# Side-chain changes in a nanobody designed against a bacterial carrier domain-containing protein

Target, a bacterial carrier domain-containing protein: MSNSVQTQTSTQEELEQWVLTTCRDLGLTVETAADDFFEAGGTSLTAIRLIAQAEETYGEDALTPDDLFARSAVRDIAASILQNDRD

Starting nanobody (VHH), numbered sequentially: QVQLVESGGGLVQAGGSLRLSCAASGYTFSILAMGWYRQAPGKERELVAGIVSFSGSTYYADSVKGRFTISRDNAKNTVYLQMNSLKPEDTAVYYCAAIADFGNIKKYWGQGTQVTVSS

The predicted pose of the binder on its target:
């Protein structure tokens, strides 16, 4: 499911699926990449947990609070992880 | 609560410019981030640009990078979207959004402003 080796080879689609699965595991009602983390029930606690899981899976600074608050749709969260992996 | 009112939309020729404004009122100190979204008929709503209150960090969709600029005037509790080099594909209803924390984090939306870019 998740990419356990923290590589740069993840695609946008793979990251979107990871975000959907992870958000559902945190209790959010997300169905598609268009769904929004906060509109789906995201809280400060689940935001911290999502950020921590992104770092565990994809490396330090894979997802930041700035990223999440500025771009909170699933597709945009995935795009942030993809871009930060290159930076 | 936070209320958001957009203005500045309209009809413009391709290659032209528009400046959208979004005035926030209410308990605006709780705002964590603001942004602009757009939705064209038959398409999903998409992020255009965002700005984080505490860091000033800005984010842009790839389709608007280099053409659109988001900025904020803290004294007026207003965010702006400067849209240059407009294309027909930029035609959409543009929505202002804010994320605010009142003990729970909530997302607030304006009513939208129509931008139409004629060829």
């Amino acid at each position: 499911m998740s990419n356990s080796v923290q590589t740069q080879t993840s695609t946008q689609e793979e990251l979107e699926q990871w975000v959907l699965t992870t958000c559902r595991d945190l209790g959010l009602t997300v169905e598609t990449a268009a769904d929004d983390f906060f509109e789906a029930g995201g809280t400060s606690l689940t935001a911290i947990r999502l950020i921590a899981q992104a770092e565990e899976t994809y490396g330090e600074d894979a997802l930041t609070p700035d990223d999440l608050f500025a771009r909170s749709a699933v597709r945009d969260i995935a795009a942030s992880i993809l871009q930060n992996d290159r930076d | 609560q936070v209320q958001l009112v957009e203005s500045g939309g309209g009809l413009v020729q391709a290659g032209g410019s528009l400046r959208l404004s979004c005035a926030a009122s209410g308990y605006t100190f709780s705002i964590l981030a603001m942004g602009w979204y757009r939705q064209a008929p038959g398409k999903e709503r998409e992020l255009v640009a965002g700005i984080v209150s505490f860091s000033g960090s800005t984010y842009y969709a790839d389709s608007v990078k280099g053409r659109f600029t988001i900025s904020r005037d803290n004294a007026k509790n207003t965010v702006y979207l400067q849209m240059n080099s407009l294309k027909p594909e930029d035609t959409a209803v543009y929505y202002c959004a804010a994320i605010a924390d009142f003990g729970n984090i909530k997302k607030y939306w304006g009513q939208g402003t129509q931008v139409t870019v004629s060829s």

All structures and binding effects below are computed estimates and would need to be confirmed by experiment.

## CDR2 and CDR3 contacts

The first variant combined Y59L in CDR2 with K107Q in CDR3. Binder Y59 had lain against target D66, D67, A70 and R71 and hydrogen-bonded to D67, while binder K107 had formed a salt bridge with target D36, touched E39 and hydrogen-bonded to S72. Predicted affinity was far lower, and no reliable binding mode emerged. Losing the ring, the positive charge or both could have been responsible, and the starting design remained the template.

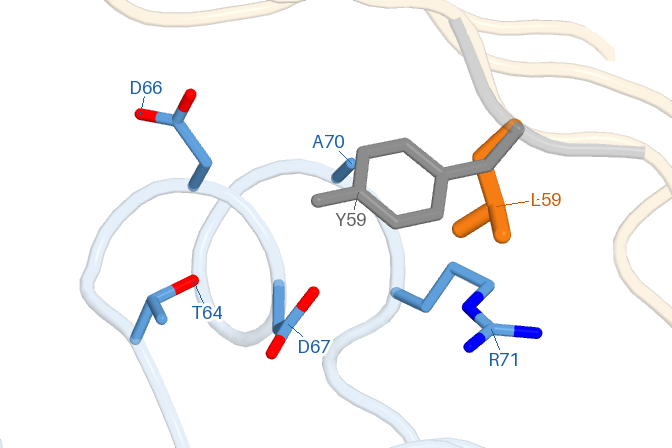
Y59L overlaid on the earlier pose near target D66, D67, A70 and R71, with the old side chain gray, the new one orange and target residues blue. Dashes in these pictures mark polar contacts in a single prediction; the text counts only contacts that most of the models share.

F54L and I99Y altered binder residues that rested on target D66 and F69 (CDR2 F54) and on target F38 (CDR3 I99). This variant scored far below the template and could not be placed with confidence. Leucine may have covered F69 less well, or tyrosine may have crowded F38.

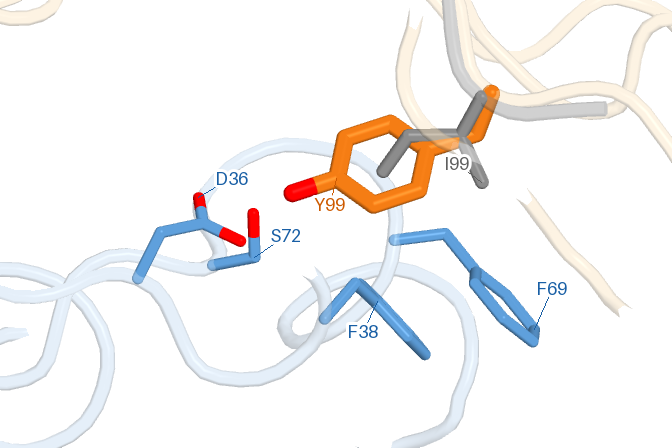
I99Y overlaid on the earlier pose near target F38 and F69.

## The target surface from D66 to R71

A33S changed a CDR1 residue touching target F69, and S57Y replaced a CDR2 hydrogen bond partner of target D66. The pair was expected to enhance affinity and became the template. Binder S33 kept the F69 contact and added a hydrogen bond to its backbone, while Y57 lay across target D66 and A70. Binder V52 now reached target F69, and Y59 exchanged its hydrogen bonding with target D67 for R71. Both the small hydroxyl and the broad ring plausibly improved the fit against this helical surface.

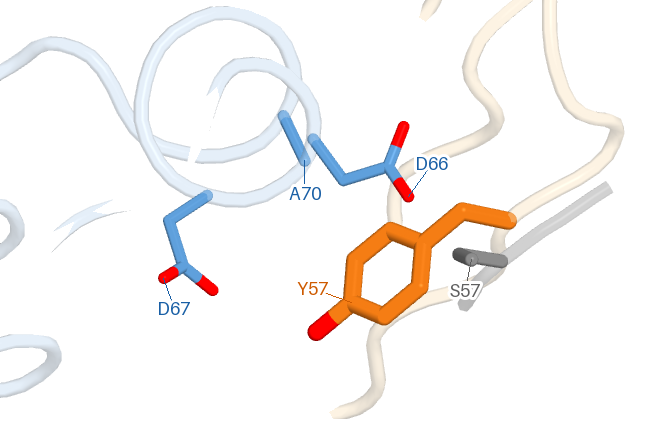
S57Y beside target D66, D67 and A70.

Next came S55F and I105Y. Binder S55 had hydrogen-bonded to target D66, and I105 in CDR3 had contacted target F38, T43 and F69. The variant ranked much lower, with no dependable model of the complex. Phenylalanine could not supply the hydrogen bond, and either ring may have been too bulky.

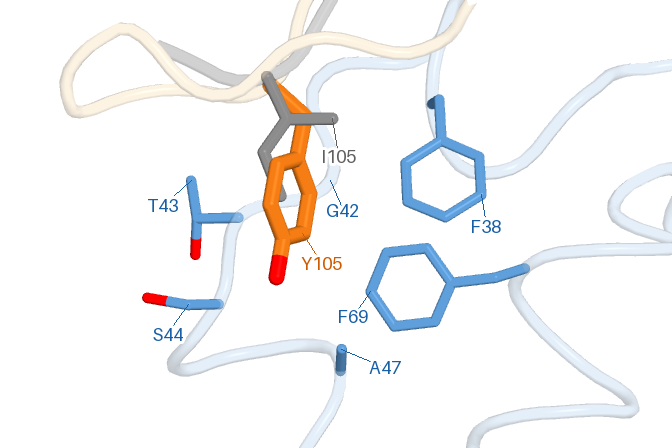
I105Y near target F38, T43, S44 and F69.

S33W replaced the serine bonded to the target F69 backbone, and K107N replaced the lysine contacting target D36, E39 and S72. Together they were predicted to weaken binding greatly, leaving the binder's position uncertain. Tryptophan may not have fitted so close to the backbone, and asparagine was short and uncharged, unable to form the salt bridge.

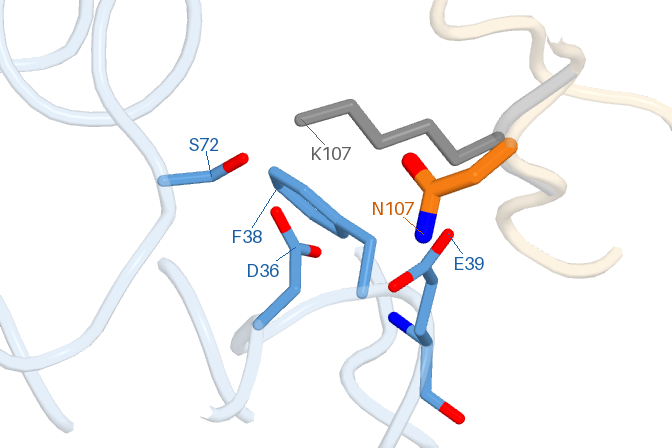
K107N overlaid on the earlier pose near target D36, E39 and S72.

Another variant paired S33N, at the same target F69 contact, with Y57R, at the ring covering target D66 and A70. Its predicted affinity was much lower. Binder N33 retained the backbone hydrogen bond, and R57 gained a salt bridge with target D66 but lost A70. An exposed charge pair may have been a poor substitute for aromatic packing, although the larger residue at 33 could also have contributed.

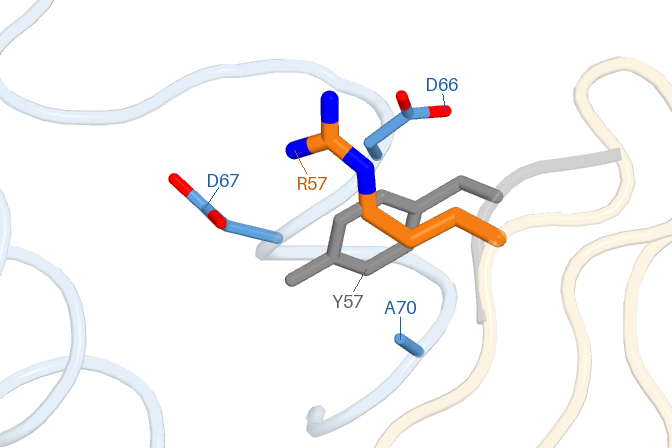
Y57R beside target D66, D67 and A70.

S55P and Y57P put prolines into CDR2 where the template had hydrogen-bonded to target D66 and covered D66 and A70. The result scored far below the template and gave no trustworthy pose. Besides removing those side chains, proline restricts the backbone and may have distorted the loop.

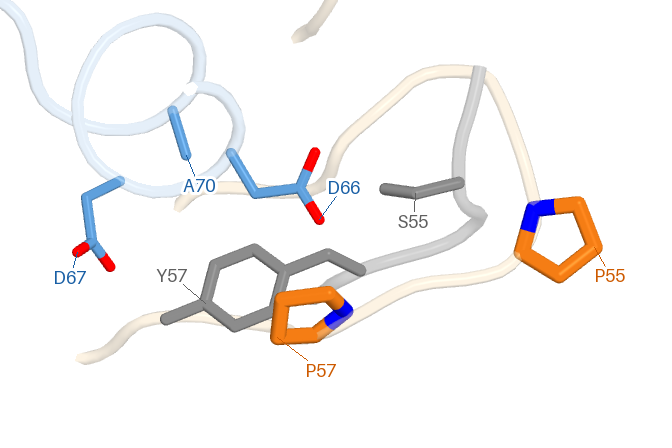
S55P and Y57P near target D66, D67 and A70.

S33I changed the binder's partner for the target F69 backbone, and Y59E changed the tyrosine that touched and hydrogen-bonded to target R71. They were expected to reduce affinity sharply, and the binding mode was unresolved. Isoleucine added bulk without a hydroxyl. Glutamate could in principle pair with R71, but it also brought negative charge near target D66 and D67.

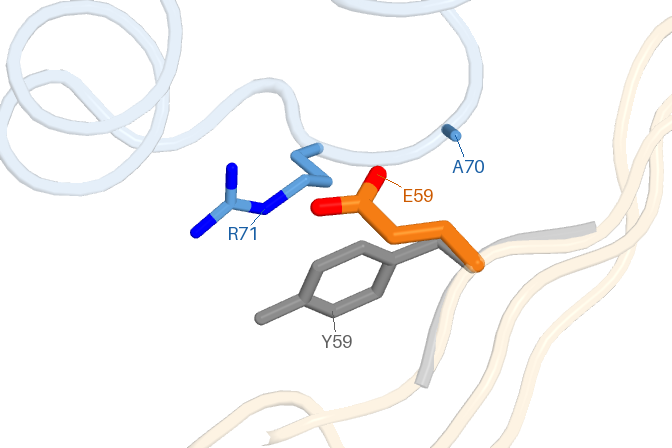
Y59E overlaid on the earlier pose near target A70 and R71.

Y57L and Y59L exchanged the CDR2 rings lying on target D66 and A70, and on target R71, respectively. This variant ranked far lower and lacked a credible pose. Leucine preserved hydrophobicity, suggesting that the flat shape or reach of at least one tyrosine mattered.

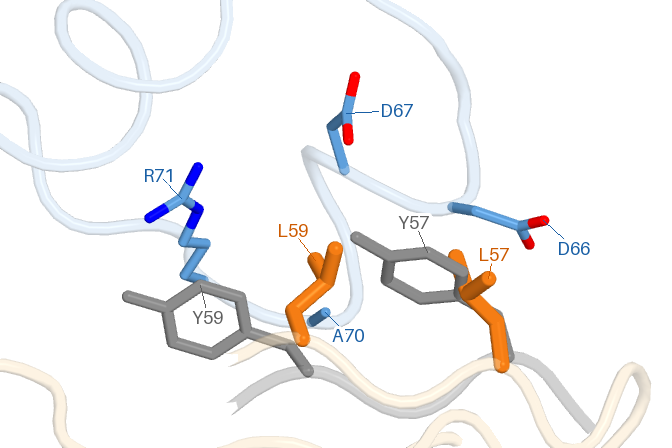
Y57L and Y59L near target D66, D67, A70 and R71.

## Target F38, F69 and their neighbors

Y57S restored the original serine in place of the ring on target D66 and A70, while I105V shortened the residue touching target F38, T43 and F69. Predicted affinity was lower. Binder S57 and Y59 recovered their hydrogen bonds to target D66 and D67, but position 57 no longer reached A70. Binder V105 touched target F38, T43 and S44, and both it and V52 lost target F69. The recovered polar contacts apparently did not offset the lost packing.

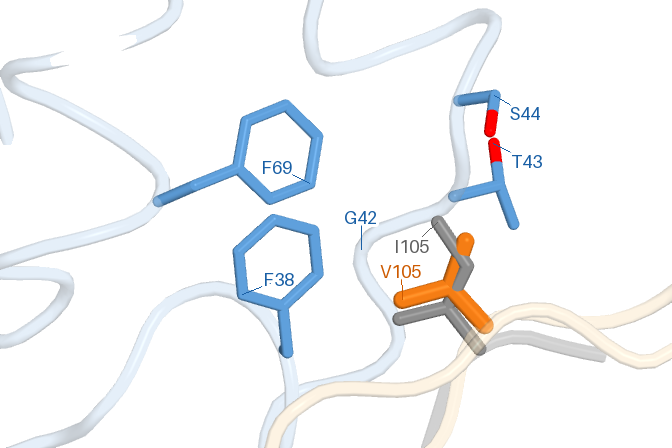
I105V beside target F38, T43, S44 and F69.

S55R and Y59S altered the binder's hydrogen bond partners for target D66 and R71. The combination was predicted to weaken binding severely, and no convincing complex was obtained. Arginine complemented D66 in charge but may have been too long, while serine left little side chain to support R71.

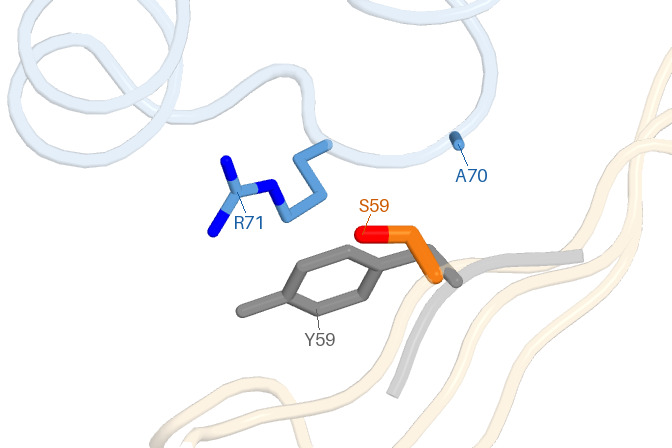
Y59S near target A70 and R71.

I99V trimmed a CDR3 residue touching target F38 and F69, and K107R replaced the lysine at target D36, E39 and S72. Predicted affinity was essentially unchanged, so the template was kept. Both new residues preserved their predecessors' contacts, although binder I105 lost target F69. Retaining a branched hydrophobic group and a long cation probably explained the tolerance.

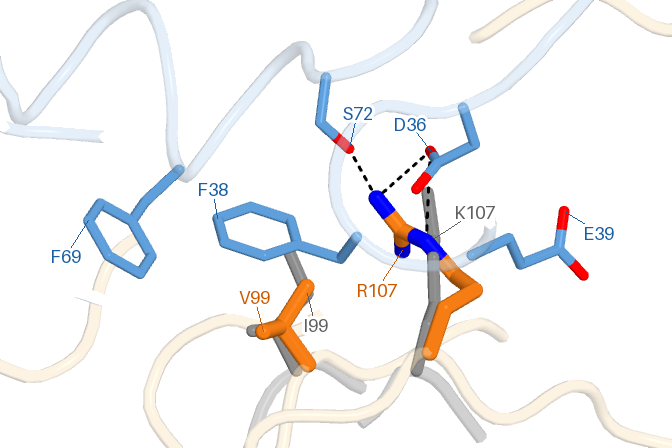
I99V and K107R beside target D36, F38, E39, F69 and S72.

## CDR2 at target A70 and R71

G50A added a methyl group at a CDR2 position with no persistent target contact, and Y59F removed the hydroxyl that hydrogen-bonded to target R71. This variant scored above the template and replaced it. Binder A50 now touched target A70, and F59 still lay against target R71. The methyl may have filled a small gap, and the hydroxyl appeared dispensable in this setting, though neither change was tested alone.

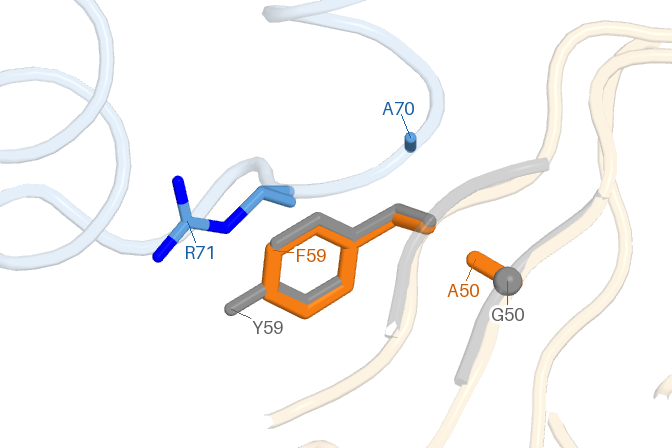
G50A and Y59F beside target A70 and R71.

On the new template, Y57I replaced the ring on target D66 and A70, and I99V again shortened the contact with target F38 and F69. The pair was expected to reduce affinity greatly. Binder I57 only grazed target D66, V99 kept only target F38, and V52 lost target F69 and A70. Because I99V had been tolerated alongside K107R, the missing ring was the likelier cause.

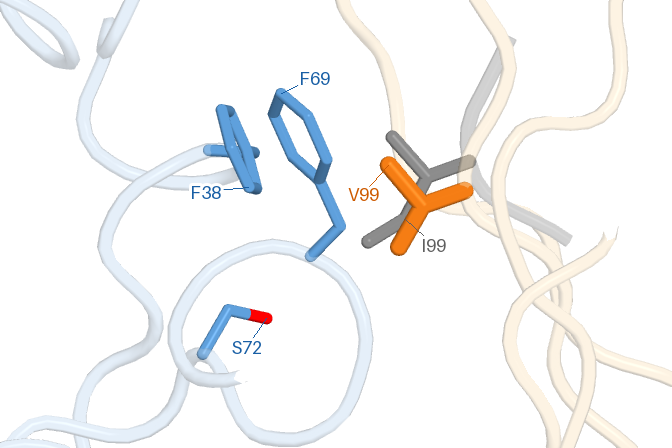
I99V beside target F38, F69 and S72.

A50I enlarged the binder residue touching target A70, while Y57A removed the ring spanning target D66 and A70. The variant ranked much lower. Binder I50 still met A70, but A57 reached only D66. Binder S33 and V52 lost their packing against target F69, and K107 lost its hydrogen bond to target S72. Extra bulk at 50 or the gap at 57 may have shifted the whole binding face.

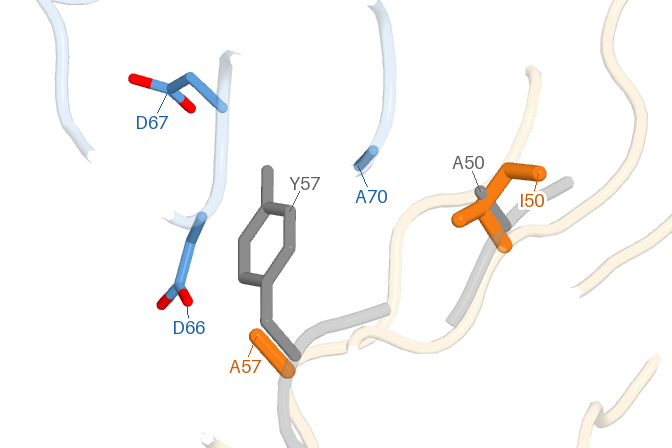
A50I and Y57A beside target D66, D67 and A70.

## CDR3 and CDR1

I105D changed a residue then touching target F38, T43, S44 and F69, and was combined with K107R at target D36, E39 and S72. Predicted affinity was far lower. Binder R107 preserved the lysine's interactions, while D105 gained hydrogen bonding to target S44 and lost F69. Given the earlier tolerance of K107R, the likely cost was placing a carboxylate against the nonpolar ring of target F38.

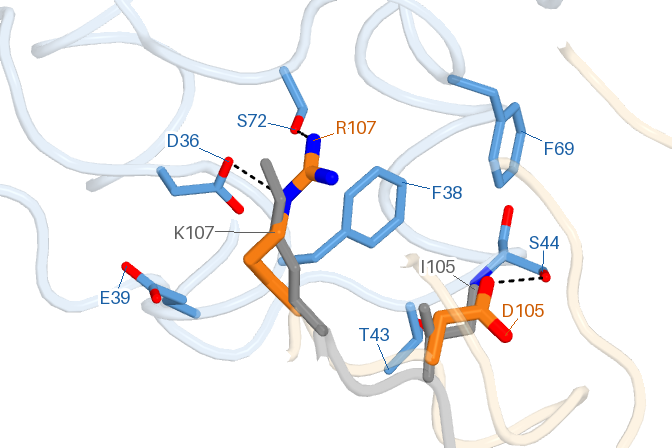
I105D and K107R beside target D36, F38, E39, T43, S44, F69 and S72.

F29D in CDR1 and F102P in CDR3 replaced phenylalanines that had no sustained contact with the target. They were predicted to strengthen binding and were carried forward. Neither new residue engaged the target, so contacts did not explain the gain. An effect on loop conformation was possible.

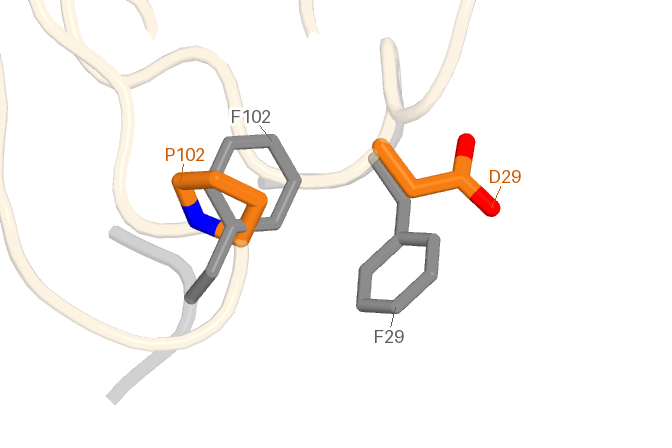
F29D and F102P, with no target residue close enough to be drawn.

## The complete interface

That last variant was the best overall. It carried F29D, A33S, G50A, S57Y, Y59F and F102P, had a confidently modelled interface, and scored far above the starting design.

Final nanobody: QVQLVESGGGLVQAGGSLRLSCAASGYTDSILSMGWYRQAPGKERELVAAIVSFSGYTFYADSVKGRFTISRDNAKNTVYLQMNSLKPEDTAVYYCAAIADPGNIKKYWGQGTQVTVSS

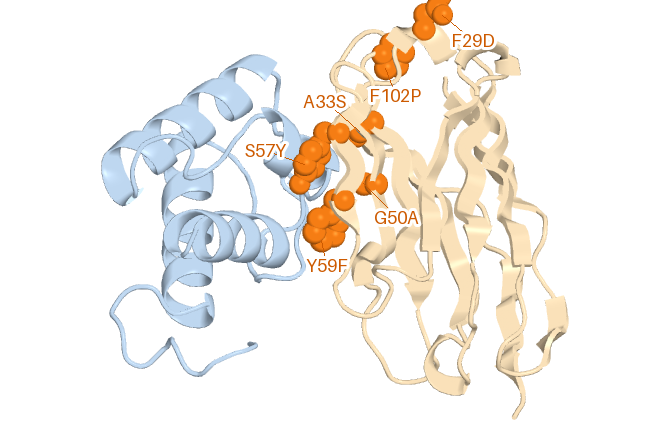
The final complex, with the target pale blue, the binder pale orange and side chains that differ from the start shown as orange spheres.

The predictions favored close nonpolar packing over target F38, F69 and A70. Binder L32, V52 and F54 surrounded F69, while branched hydrophobic residues at 99 and 105 also covered F38. Small residues suited binder positions 33 and 50, with serine bonding to the target F69 backbone and alanine meeting target A70. Aromatic rings were preferred at 57, over target D66 and A70, and at 59, against target R71.

Around this core, the favored designs kept binder S55 at target D66 and a long cation at 107 for target D36, E39 and S72. Framework E44, L47 and W109 contacted target R75, R71 and E39, respectively, but were never varied.

Since changes came in pairs, individual penalties remain inferences. The predictions argued against removing the rings at binder positions 57 and 59, enlarging S33 or S55, neutralizing 107, putting prolines at 55 and 57, or placing a charge at 105. Variants that traded packing for new salt bridges or hydrogen bonds ranked lower.